Client: How does an antibody grip a site where greasy side chains sit among charged ones, and loops offer backbone groups that need hydrogen-bond partners? My target is a transposase IS200-like domain-containing protein from an unclassified Pseudofrankia.

Target sequence: MAGGVWVLIGRADRLLAGSGRPETSVEDYRRVWAAFGRFCDRVGVVEPVPDHIAMFLIDDGADVRALTAWQRFKRRAVTCLFAIDETGVFPGPVRTKKQSGVPAQFAGEFGLRSA

Starting antibody Fv: VH: DVQLQESGPSLVKPSQTLSLTCSVTGDSVANNIWSWIRKFPGNRLEYMGFVNKNGHTHYNPSLKSRISITRDTSKNQYYLDLNSVTTEDTATYYCANWYLEYWGQGTLVTVSA VL: DIVLTQSPATLSVTPGNSVSLSCRASQSINNILHWYQQKSHESPRLLIKYANQLQSGIPSRFSGSGSGTDFTLSINSVETEDFGMYFCQQLSPFLATFGGGTKLEIK

Predicted structure:
Amino acid sequence: MAGGVWVLIGRADRLLAGSGRPETSVEDYRRVWAAFGRFCDRVGVVEPVPDHIAMFLIDDGADVRALTAWQRFKRRAVTCLFAIDETGVFPGPVRTKKQSGVPAQFAGEFGLRSA
Amino acid sequence: DVQLQESGPSLVKPSQTLSLTCSVTGDSVANNIWSWIRKFPGNRLEYMGFVNKNGHTHYNPSLKSRISITRDTSKNQYYLDLNSVTTEDTATYYCANWYLEYWGQGTLVTVSA
Amino acid sequence: DIVLTQSPATLSVTPGNSVSLSCRASQSINNILHWYQQKSHESPRLLIKYANQLQSGIPSRFSGSGSGTDFTLSINSVETEDFGMYFCQQLSPFLATFGGGTKLEIK
Repeated sequence: MAGGVWVLIGRADRLLAGSGRPETSVEDYRRVWAAFGRFCDRVGVVEPVPDHIAMFLIDDGADVRALTAWQRFKRRAVTCLFAIDETGVFPGPVRTKKQSGVPAQFAGEFGLRSA
Repeated sequence: DVQLQESGPSLVKPSQTLSLTCSVTGDSVANNIWSWIRKFPGNRLEYMGFVNKNGHTHYNPSLKSRISITRDTSKNQYYLDLNSVTTEDTATYYCANWYLEYWGQGTLVTVSA
Repeated sequence: DIVLTQSPATLSVTPGNSVSLSCRASQSINNILHWYQQKSHESPRLLIKYANQLQSGIPSRFSGSGSGTDFTLSINSVETEDFGMYFCQQLSPFLATFGGGTKLEIK
């Protein structure tokens, strides 16, 4: 994540503003991204990687085996941040074969895998 | 300044439950994620598990049937219970935060008849 | 499980000389690799986070490098207080694991 997490959040916010999403959705993304940025600052992460999504959620009190709807939104919102970093575009909301290209490495659950 | 202090017995008999307490000062147990780690003779470190801010736990699979981590936020303490111990559980036990930045001083527990 | 292999197991050095300690991961862990020092009768002390981020209060003679699977802790001009055990550690959200350690001892 070049330039650090706050630079990426700034880019993502500009793309989000142009996305046509409802204002309540826009504010939810902004709230989660700000919380993620503060998490990165608190734990000393300058250039986060996708593994930090799970750390962020667990640090916030999640049971990763039983996420709430809000915690699933948090996961999606930070995943979008990494997808924007990779692709330069905000992932689309459509869930068909032709949906916006979220790269496979960012589309899964937490980035954790059992050995 | 966060400080952690382990307490509990130094000697436990085989087949019994090893029970340790971590007392936390300088932070609230309710506000963070807390871990147990042990160091065996021969300097091998093993992460045992954690309890998160909502009381949810995650355990090392090698210990899952025997381990319990609990907390008492009113006493600002969290606990380790390890059931059915053997001499192979002899180790120095540490409490620490989840990020392993703050460690207790460690307590040696010997499992012996 | 991610296995961290540290080498050498023991490293003898005369104070004033420089050393490098190796940690190798069984699969890529990106930069999520931390280094600890543990002296006799003390708790582990965090030296470096995320492969190369020197922690506050740690002398600048310590540095870290690497990413993916191969990581190095370097100590320029070893001082007598540096002798002890050194561990690498990866932080998985569910299961942290540690290397077997390198004992740094006086030659």

Consultant: It has to cover nonpolar surface without stranding polar groups away from water. Here a target helix carries M55 and I58 beside the acidic D59 and D60, with loops at G44 to V46 and G61 to R65. All structures and outcomes here are predictions, unsupported by experiment. Numbering is sequential along each chain, with no antibody scheme applied.

Client: What does heavy-chain N54G do in CDR-H2?

Consultant: It is predicted to be helpful. The asparagine hydrogen-bonds to the backbone of target G61, which glycine only grazes, but heavy-chain N52 gains a bond to the backbone of target I58. The loop may settle in a way that suits that neighbor. This mutant becomes the best design so far.

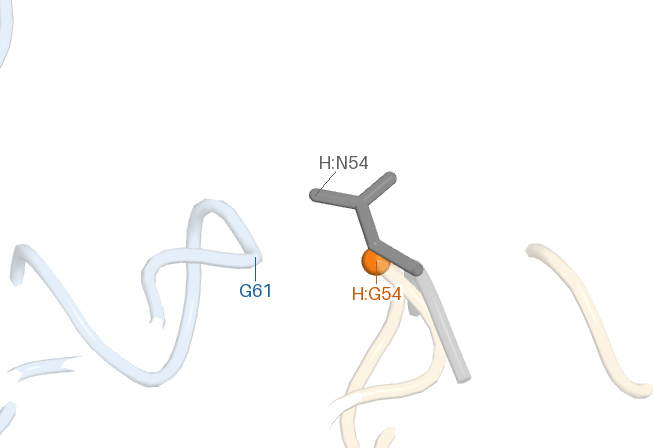
Heavy-chain N54G beside target G61, with the old side chain in gray, the new in orange and target residues in blue. In every panel, a dashed line is a polar contact in that particular model; only those that persist from model to model count as bonds in the text.

Client: And heavy-chain G54A, at the same spot?

Consultant: That substitution is predicted to be harmful, so glycine stays. Both residues only brush target G61, and the contacts leave the cost of the added methyl group unexplained.

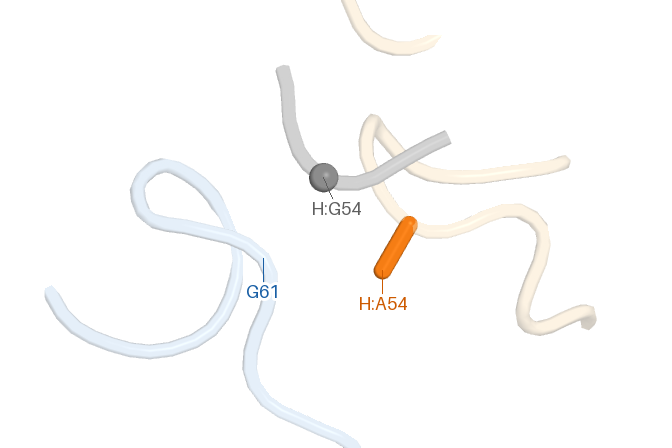
Heavy-chain G54A next to target G61.

Client: What about heavy-chain N52H, also in CDR-H2?

Consultant: The prediction is that it is harmful. Asparagine hydrogen-bonds to the backbone of target I58, G61 and A62. Histidine still rests against G61 but keeps only the bond to I58. Heavy-chain I33 and K53 also lose their packing against target D59, although light-chain N30 gains a bond to target D51. The ring probably fits this stretch of backbone less well than the compact amide, and N52 is retained.

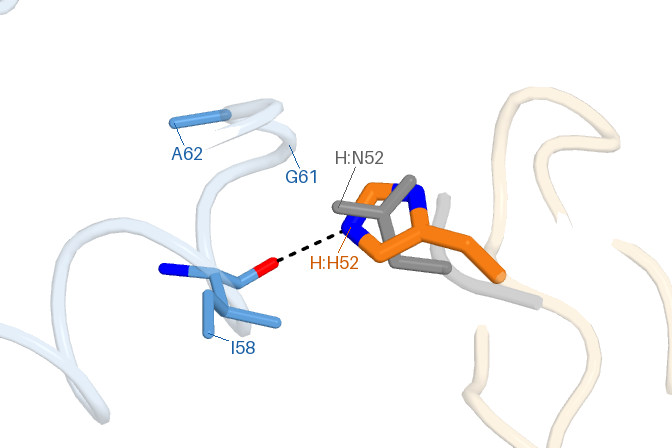
Heavy-chain N52H with target I58, G61 and A62.

Client: How does heavy-chain F50S fare, earlier in that loop?

Consultant: It is predicted to be harmless, with no real gain either. The phenyl ring lies against target I58, while serine has no lasting contact with the target. Heavy-chain H58 now packs against target I58, which may make up for the missing ring. The best design so far keeps F50.

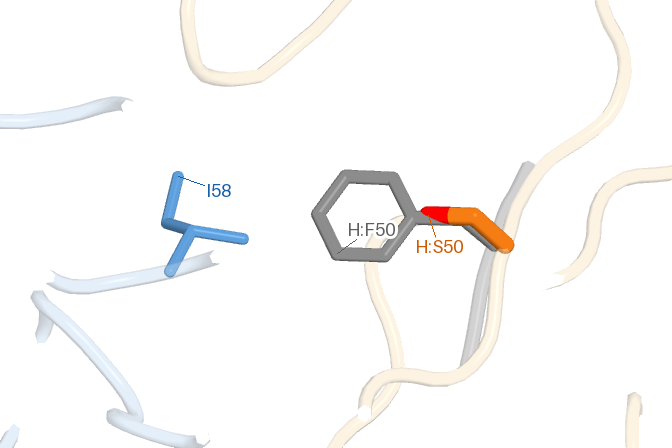
Heavy-chain F50S near target I58.

Client: And heavy-chain F50V?

Consultant: This one is predicted to be harmful and is set aside. Valine also loses target I58, and this time no neighbor picks up the contact. That could explain the difference from serine. A hydrophobic side chain is of little use to a patch it cannot reach.

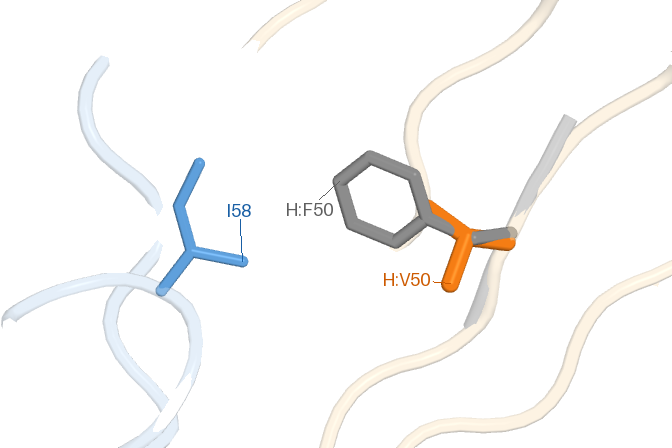
Heavy-chain F50V near target I58.

Client: What happens with light-chain L91V in CDR-L3?

Consultant: It comes out as harmless in the prediction, leaving things about level. Leucine packs against target M55, whereas the shorter valine makes no consistent contact, and light-chain P93 loses target A54. Those contacts appear dispensable here, perhaps because other residues also cover the methionine. The substitution is not carried forward.

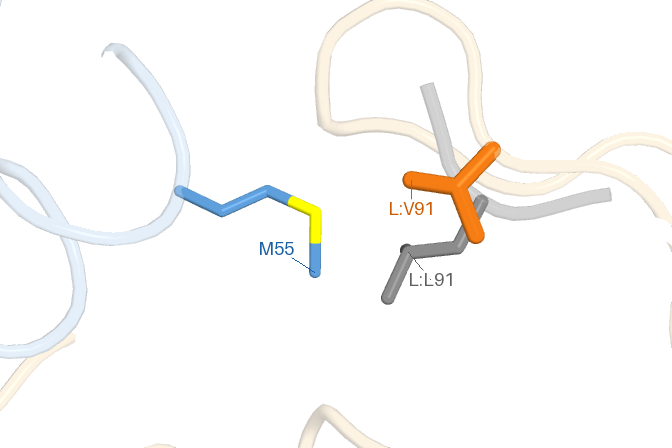
Light-chain L91V beside target M55.

Client: What of light-chain N31L in CDR-L1?

Consultant: It is predicted to be harmless but no improvement. The asparagine has no stable hold on the target, while leucine reaches target D51, H52 and M55. Covering the methionine may be offset by shielding two polar side chains from water. Extra contact need not make a better interface, and N31 stays.

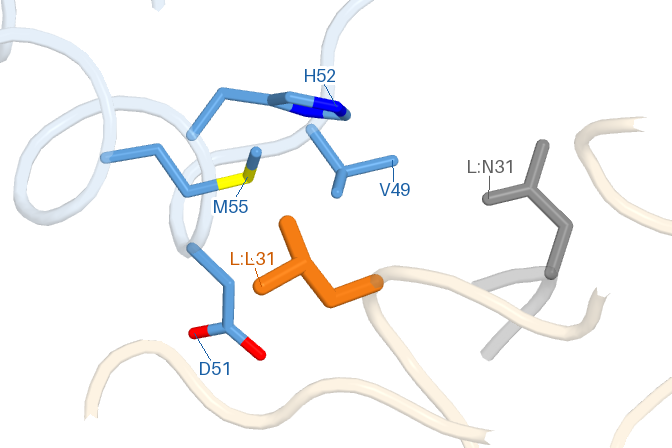
Light-chain N31L with target V49, D51, H52 and M55, the old binder overlaid on the new pose.

Client: Back in CDR-H2, how about heavy-chain N52L?

Consultant: That is predicted to be very harmful. The mutant cannot be placed reliably on the target, so its contacts are unknown. Leucine is close to asparagine in size and shape, but its side chain cannot hydrogen-bond to the backbone of target I58, G61 and A62. Losing those bonds is the likely cause, and asparagine remains.

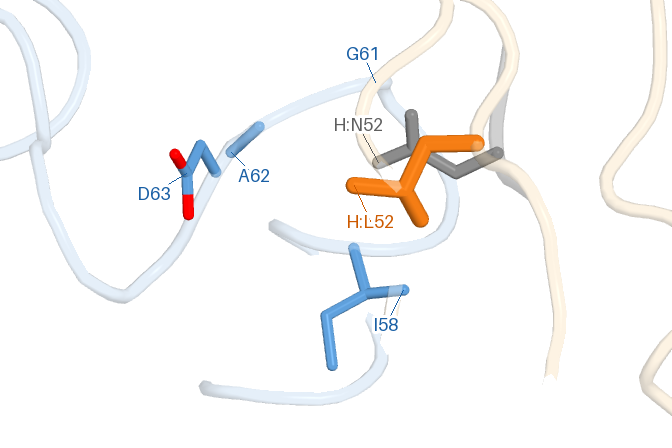
Heavy-chain N52L overlaid on the earlier design's pose, with target I58, G61, A62 and D63.

Client: And heavy-chain H56F, further along the loop?

Consultant: The substitution is predicted to be helpful. Histidine lies against target A62 and D63, and phenylalanine keeps both while extending to R65. A slightly larger, nonpolar ring may sit better on the alanine and the hydrocarbon parts of the charged side chains. The best design so far now carries heavy-chain N54G+H56F.

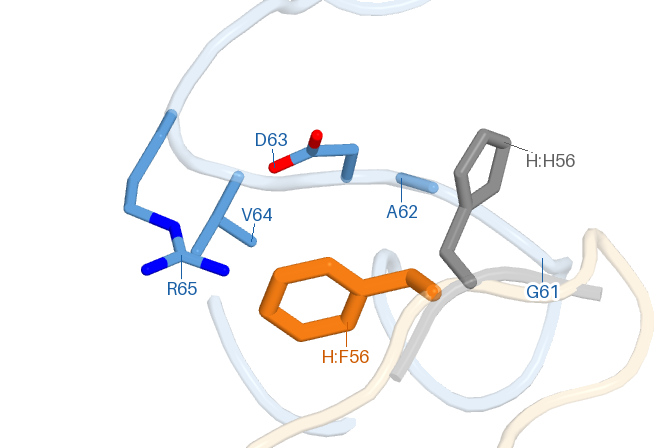
Heavy-chain H56F beside the target loop from G61 to R65.

Client: What does light-chain L91M do?

Consultant: The predicted effect is harmless, essentially neutral. Methionine only skims target M55, where leucine packs. Light-chain P93 loses target A54 and M55, while light-chain F94 picks up A54 and light-chain I32 picks up target V49. The packing seems to be redistributed without net benefit, so this mutant is not kept.

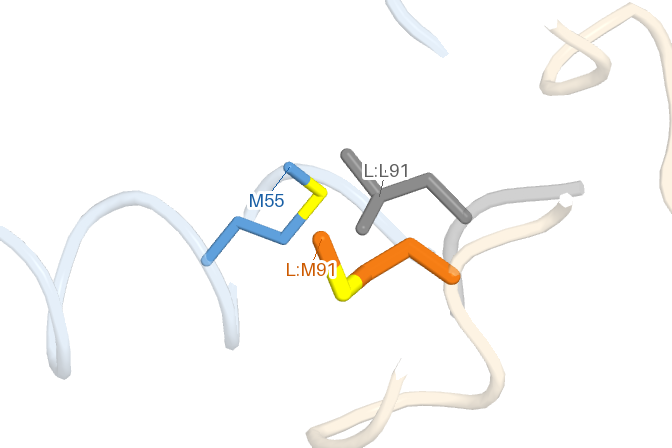
Light-chain L91M next to target M55.

Client: How about heavy-chain F56G+Y99E, spanning CDR-H2 and CDR-H3?

Consultant: Together they are predicted to be severely harmful, and no trustworthy bound arrangement emerges. Glycine removes the ring that covers target A62, D63 and R65. Glutamate replaces a tyrosine that touches target V43 and hydrogen-bonds to target D59, so it could set one negative charge against another. Either substitution might be responsible, and neither is adopted.

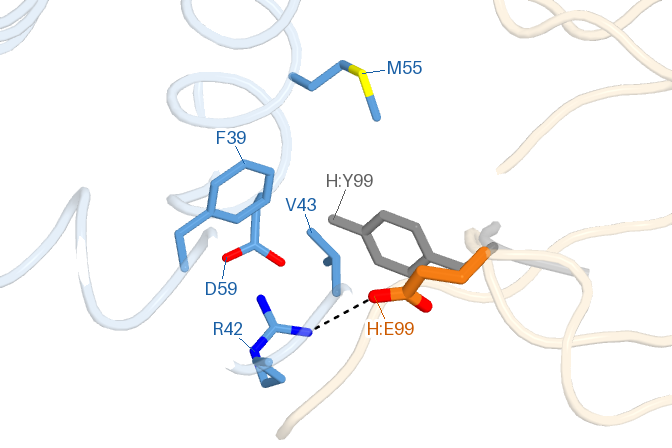
Heavy-chain Y99E with target F39, R42, V43, M55 and D59.

Client: What about heavy-chain I33P + light-chain L91Q, in CDR-H1 and CDR-L3?

Consultant: This pair is predicted to be helpful. Isoleucine packs against target I58 and D59, whereas proline just grazes D59. Glutamine preserves leucine's contact with target M55. Meanwhile, heavy-chain K53 gives up its packing and backbone hydrogen bond at target D59, is no longer close to the positive target R42, and forms a salt bridge with target D60. Better charge pairing plausibly explains the gain, though it cannot be assigned to either substitution alone. Both join the best design so far.

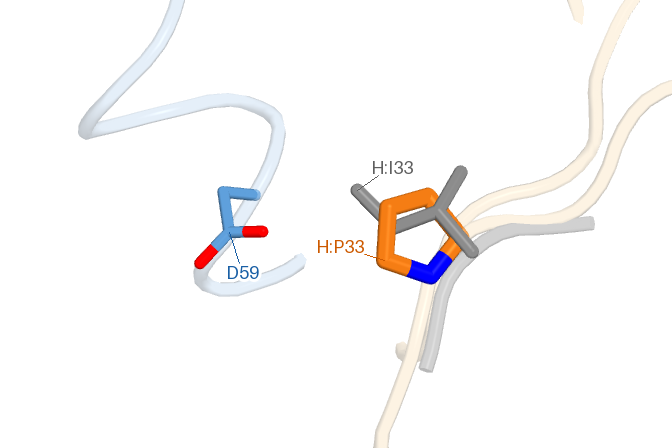
Heavy-chain I33P near target D59, the old binder overlaid on the new pose.

Client: And heavy-chain N52Q + light-chain F94I, in CDR-H2 and CDR-L3?

Consultant: They are predicted to be strongly harmful and are dropped. Their own contacts do not show why: glutamine keeps the backbone bonds to target I58 and A62, and isoleucine still meets target I58 and V64. Elsewhere, heavy-chain K53 loses its salt bridge, heavy-chain F56 loses target A62 and heavy-chain W98 loses target D59, although heavy-chain T57 and H58 gain contacts with target R65. The longer amide or the loss of the ring may shift the surrounding interface, but their effects cannot be separated.

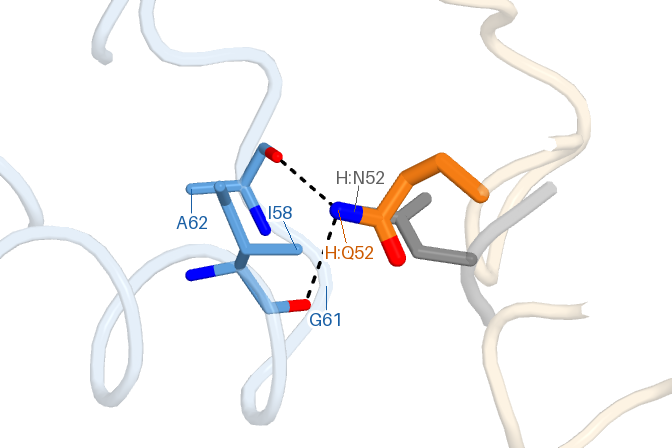
Heavy-chain N52Q with target I58, G61 and A62.

Client: What does light-chain I32V do in CDR-L1?

Consultant: It is predicted to be harmless, changing little. Isoleucine rests against target H52, while valine, one carbon smaller, lightly brushes H52 and V49. Close packing here seems to matter little. With nothing gained, I32 stays.

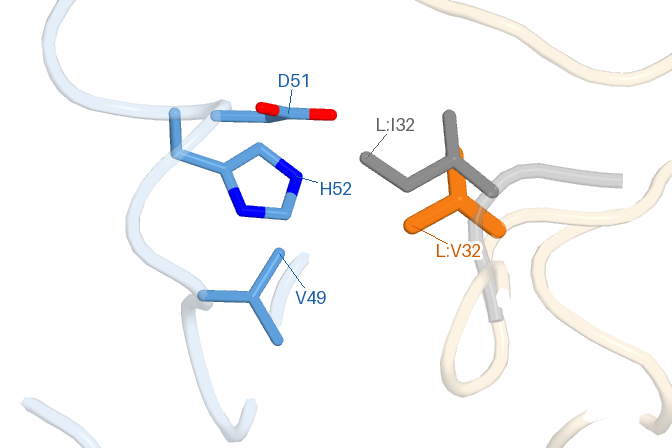
Light-chain I32V near target V49, D51 and H52.

Client: And the combination light-chain N30H+I32V?

Consultant: Harmless again is the prediction, about even with the best design so far. Histidine lies against target V49 as asparagine does, and valine again makes only glancing contact with target V49 and H52. Since valine alone is neutral too, histidine appears to add little. The pair is not retained.

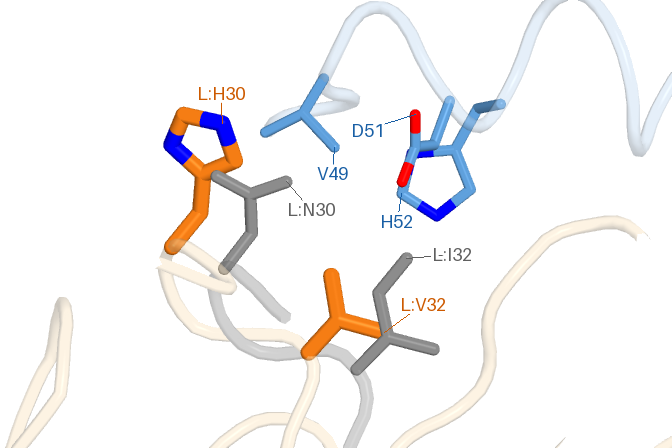
Light-chain N30H+I32V with target V49, D51 and H52.

Client: How does heavy-chain G54R fare in CDR-H2?

Consultant: It is predicted to be harmless, without an advantage, so glycine stays. Arginine packs against target G61, which glycine hardly reaches. This argues against a simple rule that the position must be tiny. Arginine's packing may repay a cost of replacing glycine that alanine cannot, although the two mutants arise in different backgrounds.

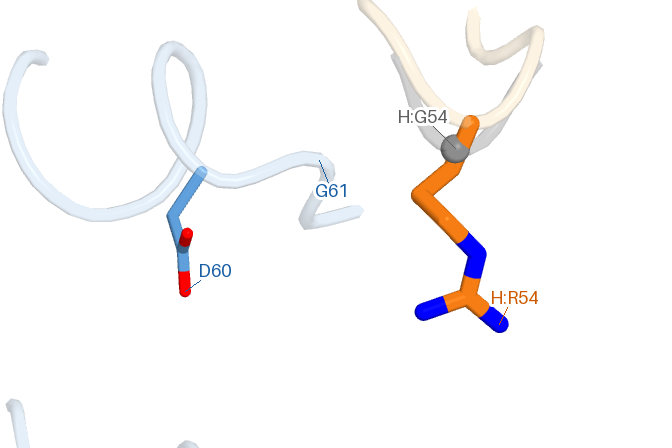
Heavy-chain G54R beside target D60 and G61.

Client: Which design comes out best overall?

Consultant: The one with heavy-chain I33P+N54G+H56F and light-chain L91Q. It is predicted to be far better than the start, and its interface is modelled with confidence.

Final sequences: VH: DVQLQESGPSLVKPSQTLSLTCSVTGDSVANNPWSWIRKFPGNRLEYMGFVNKGGFTHYNPSLKSRISITRDTSKNQYYLDLNSVTTEDTATYYCANWYLEYWGQGTLVTVSA VL: DIVLTQSPATLSVTPGNSVSLSCRASQSINNILHWYQQKSHESPRLLIKYANQLQSGIPSRFSGSGSGTDFTLSINSVETEDFGMYFCQQQSPFLATFGGGTKLEIK

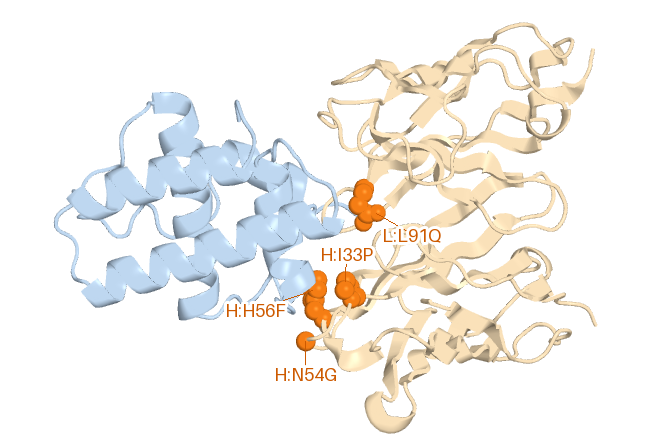
The whole final complex, with the target pale blue, the binder pale orange and side chains that differ from the start as orange spheres.

Client: So what does this target want from a binder?

Consultant: The predictions favor aromatic and nonpolar cover over target M55 and I58, supplied by heavy-chain F50, W98 and Y99 and light-chain P93 and F94. Hydrogen bonds surround that cover. Heavy-chain Y99 bonds to target D59, and light-chain K49, Y50 and Q53 engage the target backbone at V43 and G44. Most of those roles are read from contacts alone.

The clearest preferences lie in the heavy-chain CDR-H2 loop: asparagine at 52 to bond with the target backbone, phenylalanine at 56 against target A62 and D63, and glycine at 54, with arginine tolerated. Heavy-chain P33 and light-chain Q91 are favored as a pair, accompanied by a salt bridge from heavy-chain K53 to target D60. Light-chain positions 30 to 32 and 91 tolerate the substitutions tried.

In the heavy chain, the predictions disfavor histidine or leucine at 52, alanine at 54, valine at 50 and F56G+Y99E. They also disfavor heavy-chain N52Q + light-chain F94I, even though both residues keep their target partners.